Interviewer: The target is a gamma-glutamylcyclotransferase family protein from Alphaproteobacteria: MTHRVFVYGTLKSGFPNHHLLKGCECFGGAASVPTYKMIENGFPVILPDPQGKPLAGEIYTVDDETLARLDRLEREGSSYDRKLIDVTLQLASGERLPTKAFIYVGREERFGRAFARGPFYETVNERGELDWKAGA

The starting binder is a nanobody, numbered sequentially along its chain: DVQLVESGGGLVQAGGSLGLSCAASGTTISNHYVGWYRQAPGKQREMVATSFDGFPPRYADSAKGRFTISRDNAKNTVYLQMNSLKPEDTAVYYCNYVRFSPGKPGIQYWGQGTQVTVSS

Computed backbone of the complex, before any changes:
Amino acid sequence: MTHRVFVYGTLKSGFPNHHLLKGCECFGGAASVPTYKMIENGFPVILPDPQGKPLAGEIYTVDDETLARLDRLEREGSSYDRKLIDVTLQLASGERLPTKAFIYVGREERFGRAFARGPFYETVNERGELDWKAGA
Amino acid sequence: DVQLVESGGGLVQAGGSLGLSCAASGTTISNHYVGWYRQAPGKQREMVATSFDGFPPRYADSAKGRFTISRDNAKNTVYLQMNSLKPEDTAVYYCNYVRFSPGKPGIQYWGQGTQVTVSS
């Protein structure tokens, strides 16, 4: 069985954990439809927030074994929850293609205090999407 | 090289049916956006139908209820079944495939097109 995963942090191309996606097909640049706030703690953590921003990221197609490895990296059910969300893929023509992908979202009970304190990561790309860059 | 070869176009009477095929080579269509666009004389190219694995097909309003996009990933082929054809459906029909790269916008690849002519 294959799944689509939207990655916005350390799993992105050129980032430390990307090796877990070795051999997986990439679906280029994408943006989340839901909005989030983000904090940085050596790695990005997001929580849903209607006053937040869309995320910039990448989509990969993964099999069940790779998804299980990603769940272990993200400590799914403990630190992060895997959720299915709406995303858009950007075409060079300017057309946006709707699709769905899994995302790893921080758990409120794990990160809520950190989010209450801030500061929030606020670097955006030219489309106003949060674009995490390590050490930014 | 990615190549898309459309076939199945031709002349058909209004109310008739026609099936188009698009054979892809140099890539696989599995887990990719594929679709059919058309361009009538003097008009801009317009989307007719798109398919992405795991999601319902999308159709232009002019095609909904009459046209059906399908794919056979094992044969690397995309199809468009066109029923209840009207003279307004006369156009060159193009197969489309979208290629993605990390962090970049997707690039559309096109076939040479196949002519569909619907006579009254």

Designer: Every structure and outcome here is a computed prediction, not a laboratory measurement.

Interviewer: The first trial puts valine in place of the binder's Tyr33, in CDR1. How does that compare with the starting design?

Designer: It is predicted to bind more tightly, and becomes the template, our running best. Tyrosine lies against the target's Leu89 and Leu97 and hydrogen-bonds to the backbone of Pro98. Valine gives those up and touches the target's Phe27. The binder's Phe52 also trades Arg4 and Phe27 for Leu97, while its Pro102 gains Ser13. Perhaps the smaller side chain lets the loops settle better.

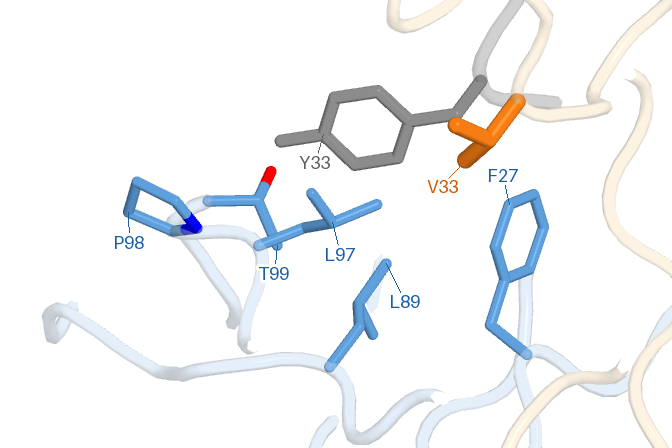
Valine in place of Tyr33 near the target's Phe27, Leu89, Leu97 and Pro98, with the old side chain gray, the new one orange and target residues blue. In every panel, a dashed line is a polar contact in that particular model; only those that persist from model to model count as bonds in the text.

Interviewer: Is arginine in place of Asn31, also in CDR1, expected to raise affinity?

Designer: No change is expected, so the template stands. Asparagine grazes the target's Phe27. Arginine grazes Glu25 too, but forms no salt bridge with it.

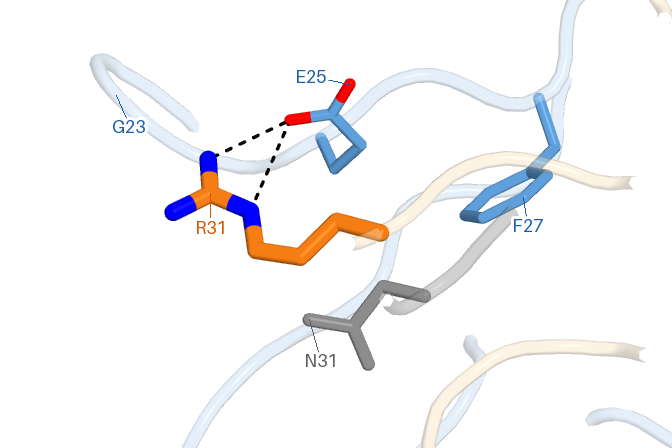
Arginine in place of Asn31, with the target's Glu25 and Phe27.

Interviewer: Take isoleucine in place of Val33 together with two CDR3 swaps, tyrosine in place of Phe100 and glutamine in place of Pro105. Which ranks higher, variant or template?

Designer: The template is predicted to bind far more strongly, and stays. There, Val33 touches the target's Phe27, Phe100 covers Phe27, Gly28, Leu89 and Leu91, and Pro105 rests on Gln90, Leu91 and Ala92. The variant has no reliable pose. Adding polar groups against a greasy surface could be costly, but no single swap can be blamed.

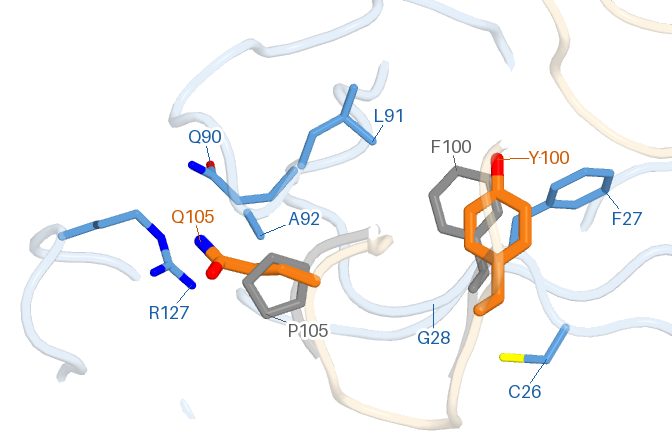
Tyrosine in place of Phe100 and glutamine in place of Pro105, with the target's Phe27, Gly28, Gln90, Leu91 and Ala92.

Interviewer: How does the binder fare with valine in place of Phe55, in CDR2?

Designer: Its predicted binding matches the template's, so we keep phenylalanine. The ring leans on the target's Arg4 and Lys100, whereas valine only brushes Arg4 and Thr99. The binder's Phe52 returns from Leu97 to Arg4 and Phe27, and Val33 loses Phe27. The ring at 55 seems dispensable.

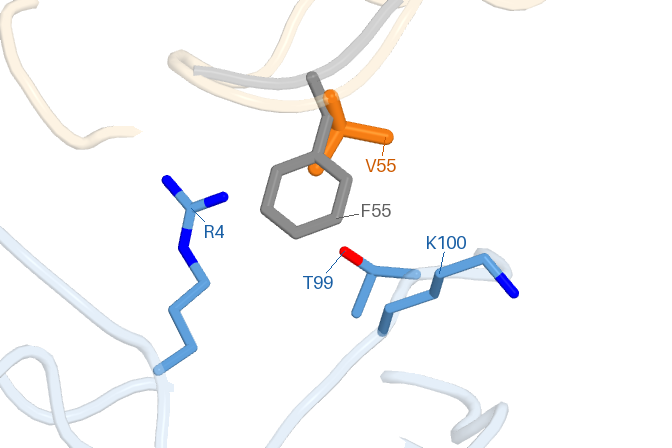
Valine in place of Phe55, with the target's Arg4, Thr99 and Lys100.

Interviewer: Should glutamine in place of Gly103, in CDR3, increase affinity?

Designer: No, it is expected to stay about level, and glycine remains. Glutamine keeps the backbone hydrogen bond to the target's Glu58, adds packing and another bond there, and bonds to the backbone of Ser13. Those extra contacts don't explain the flat result.

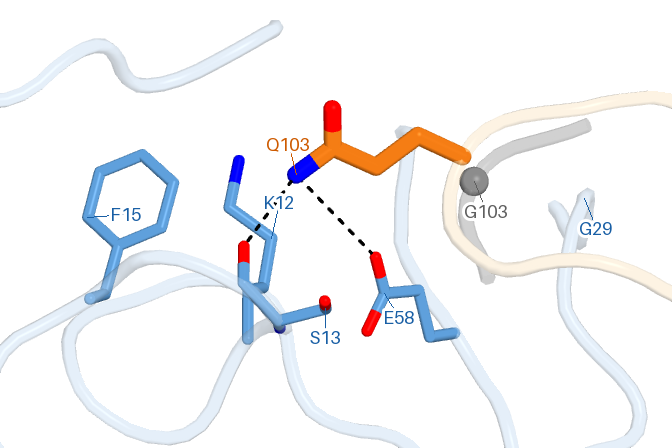
Glutamine in place of Gly103, with the target's Ser13 and Glu58.

Interviewer: Rank aspartate in place of Phe55 against the template.

Designer: The variant appears stronger in the prediction and becomes the template. Where the ring rests against the target's Arg4 and Lys100, aspartate forms a salt bridge with Arg4 and a hydrogen bond to Thr99. The binder's Phe52 and Val33 change contacts just as they do with valine at 55, which brings no gain. That points to the new polar pairings as the source of the improvement.

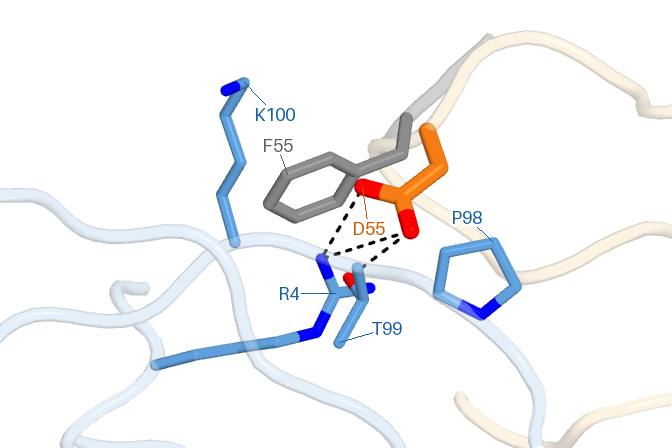
Aspartate in place of Phe55, with the target's Arg4, Thr99 and Lys100.

Interviewer: What happens with tryptophan in place of the binder's Phe100?

Designer: It is modelled to bind about as the template does, so the template is unchanged. Both rings cover the target's Phe27, Gly28, Leu89 and Leu91, and tryptophan also reaches Gln90. This largely hydrophobic patch seems to accept either aromatic.

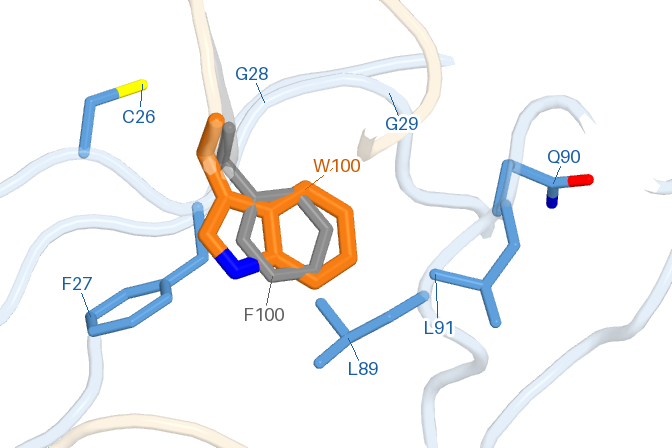
Tryptophan in place of Phe100, with the target's Phe27, Gly28, Leu89, Gln90 and Leu91.

Interviewer: Is isoleucine in place of Val33, on its own, expected to help?

Designer: No change is expected, and valine stays. In this template valine sits against the target's Leu97, and isoleucine does the same. That suggests the earlier triple swap suffers from its CDR3 changes or from the combination.

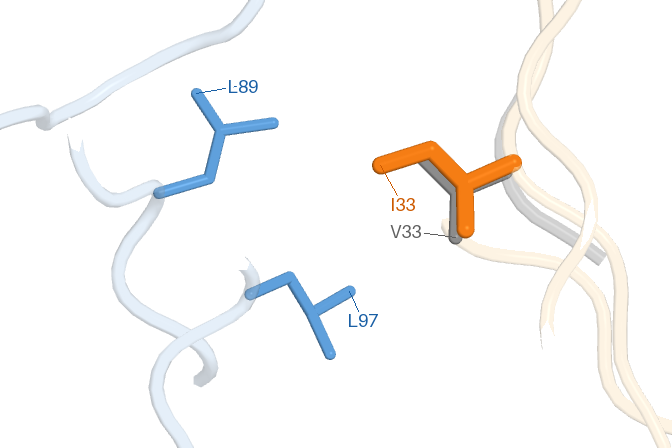
Isoleucine in place of Val33, with the target's Leu89 and Leu97.

Interviewer: Now combine arginine in place of Asn31, asparagine in place of His32 and tryptophan in place of Phe100. Which binds more strongly?

Designer: The variant is predicted to, and all three swaps enter the template. His32 hydrogen-bonds to the target's Glu25, whereas Asn32 only skims Phe27. Position 31 goes from grazing Phe27 to lying against Glu25 and forming a salt bridge with it. Trp100 keeps phenylalanine's contacts.

Arginine and tryptophan each make little difference alone. Removing histidine may free Glu25 for arginine, but Asn32 isn't tested by itself, so the credit belongs to the set.

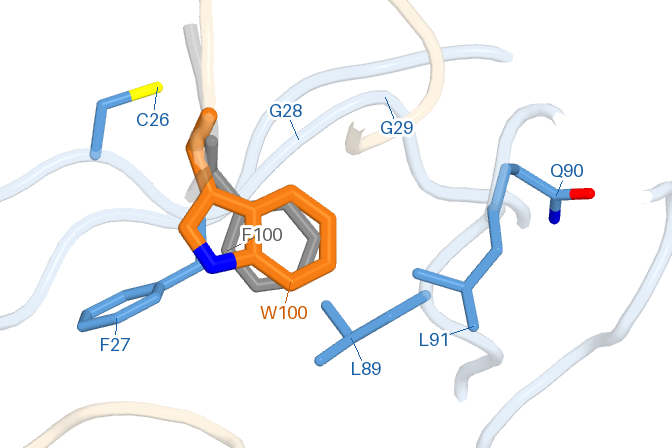
Tryptophan in place of Phe100, with the target's Phe27, Gly28, Leu89 and Leu91.

Interviewer: How does tyrosine in place of Phe52, in CDR2, compare?

Designer: It is predicted to bind more weakly, so phenylalanine stays. Phe52 nestles among the target's Arg4, Phe27, Leu89 and Thr99. Tyrosine keeps only Thr99 of these and lies against Leu97 and Pro98. Its hydroxyl probably fits the original site poorly, displacing the ring from Phe27 and Leu89.

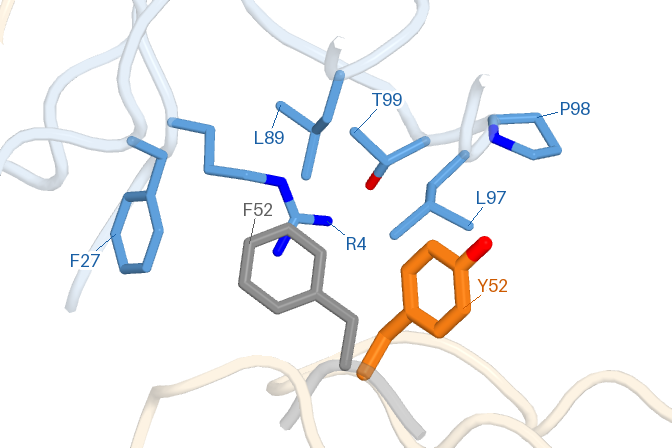
Tyrosine in place of Phe52, with the target's Arg4, Phe27, Leu89, Leu97, Pro98 and Thr99.

Interviewer: Would serine in place of Arg58, also in CDR2, raise affinity?

Designer: No change is expected, and the template holds. Arginine rests on the target's Pro98, which the short serine hardly reaches. That contact apparently contributes little.

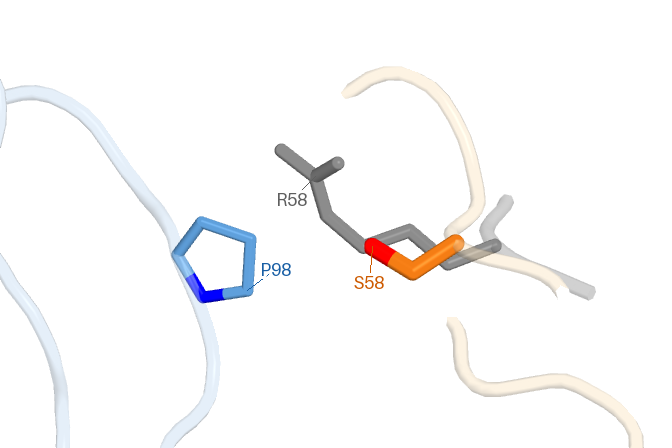
Serine in place of Arg58, with the target's Pro98.

Interviewer: Where does valine in place of Ile107, in CDR3, rank against the template?

Designer: The two look equivalent in the prediction, so isoleucine stays. It makes no consistent contact with the target, and valine merely brushes Ala92, so little is at stake.

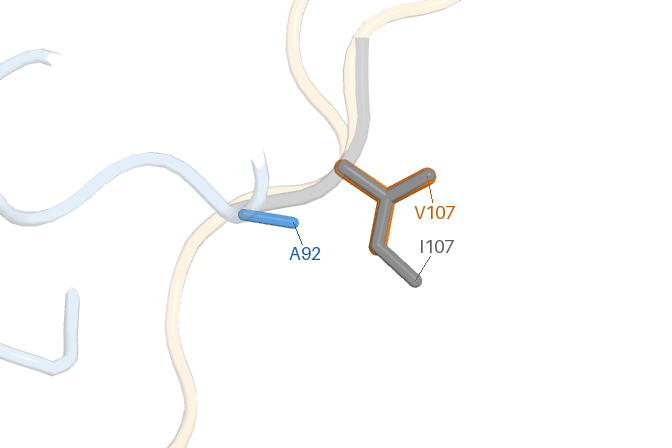
Valine in place of Ile107, with the target's Ala92.

Interviewer: Describe the variant with valine in place of Phe52, arginine in place of Pro105 and alanine in place of Gly106.

Designer: Its predicted binding is far weaker, and we keep the template. There, Phe52 sits among the target's Arg4, Phe27, Leu89 and Thr99, Pro105 lies along Gln90 to Ala92, and Gly106 makes backbone-to-backbone hydrogen bonds with Gln90 and Ala92. The variant has no dependable pose to inspect. Losing the ring could leave a gap, and replacing proline and glycine could reshape CDR3, but these effects can't be separated.

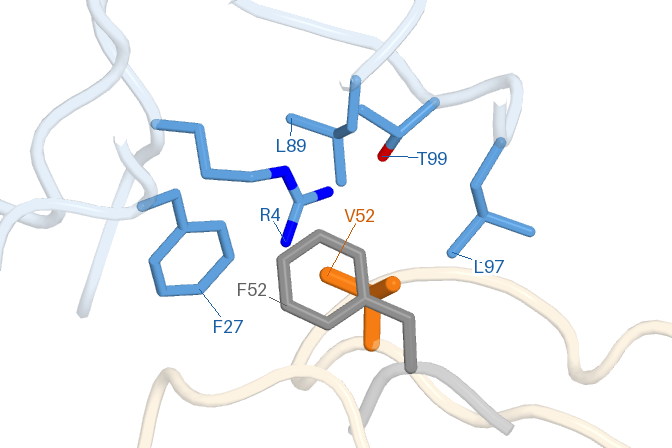
Valine in place of Phe52, with the target's Arg4, Phe27, Leu89 and Thr99.

Interviewer: Is phenylalanine in place of Arg58 expected to increase affinity?

Designer: No, it should be about the same, so arginine remains. The contact with the target's Pro98 goes, and the ring finds no lasting partner. Together with serine, this suggests a tolerant position.

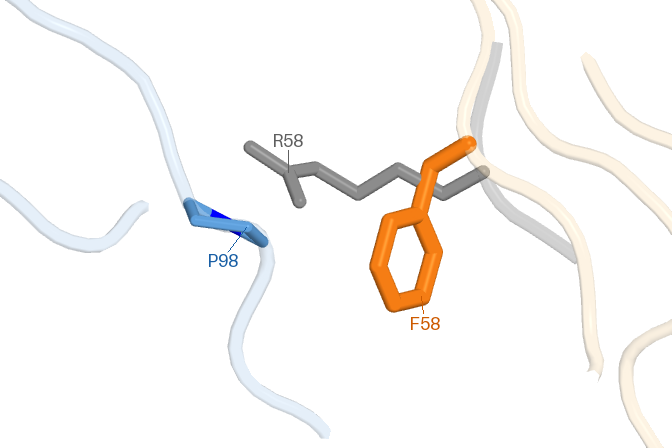
Phenylalanine in place of Arg58, with the target's Pro98.

Interviewer: Which is stronger, the template or glutamate in place of Ser101, in CDR3?

Designer: Neither, as modelled, so the template stands. Serine skims the target's Gly28 and Gly29. Glutamate adds a faint touch on Cys26, but its charge finds no partner.

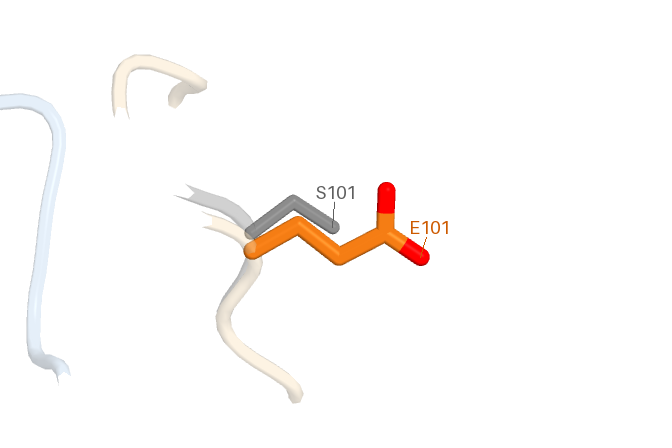
Glutamate in place of Ser101, with no target residue close enough to be drawn.

Interviewer: How about valine in place of Phe52, threonine in place of Trp100 and asparagine in place of Pro102?

Designer: That variant is predicted to bind far more weakly, and the template stays. Of Phe52's partners on the target, valine retains only Phe27. Thr100 touches Cys26, Phe27 and Gly28 and hydrogen-bonds to the Cys26 backbone, but loses Leu89 and Leu91. Pro102 sits on the target's Ser13 and Cys26, while asparagine only grazes those and Glu58. The binder's Val33 also shifts from Leu97 to Phe27. Stripping two aromatics from the hydrophobic patch is a plausible cause, though no swap is isolated.

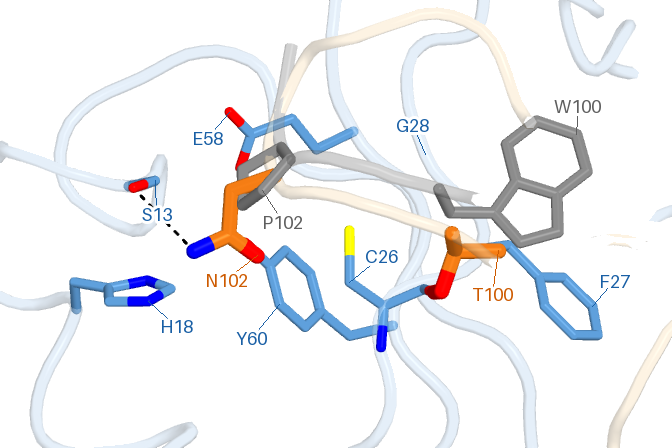
Threonine in place of Trp100 and asparagine in place of Pro102, with the target's Ser13, Cys26, Phe27, Gly28 and Glu58.

Interviewer: Is arginine in place of Lys104, in CDR3, expected to improve affinity?

Designer: No change is expected, and lysine stays. Both hydrogen-bond to the target's Gly29 backbone through their own backbone, so the side chain seems to matter little.

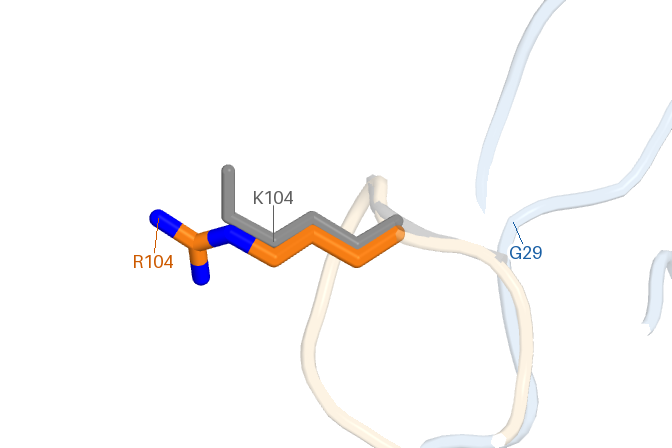
Arginine in place of Lys104, with the target's Gly29.

Interviewer: Which design is best overall?

Designer: The template carrying Arg31, Asn32, Val33, Asp55 and Trp100. It is predicted to bind far better than the starting design, with a confidently modelled interface.

Its sequence is: DVQLVESGGGLVQAGGSLGLSCAASGTTISRNVVGWYRQAPGKQREMVATSFDGDPPRYADSAKGRFTISRDNAKNTVYLQMNSLKPEDTAVYYCNYVRWSPGKPGIQYWGQGTQVTVSS

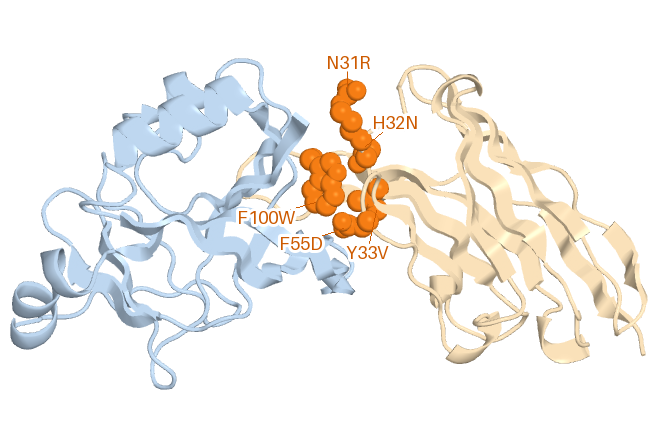
The final complex, with the target pale blue, the binder pale orange and the side chains that differ from the start as orange spheres.

Interviewer: What does this target want from a binder?

Designer: The predictions favor aromatic cover over the target's Phe27, Leu89 and Leu91, from phenylalanine at binder position 52 and phenylalanine or tryptophan at 100. Beside them, valine or isoleucine at 33 suits the target's Leu97. They also favor complementary charges around that patch: aspartate at 55 for the target's Arg4, and arginine at 31 for its Glu25, a pairing seen in the design that also has Asn32.

The favored CDR3 keeps Pro102, Pro105 and Gly106, with backbone hydrogen bonds to the target's Gly28, Gly29, Gln90 and Ala92. Binder positions 58, 101, 103, 104 and 107 tolerate the swaps tried without gaining from them.

The predictions argue against tyrosine at 33 or 52. They also disfavor combinations that shrink the aromatics or add polarity to them while replacing the CDR3 prolines, although the cost of each such swap alone remains unknown.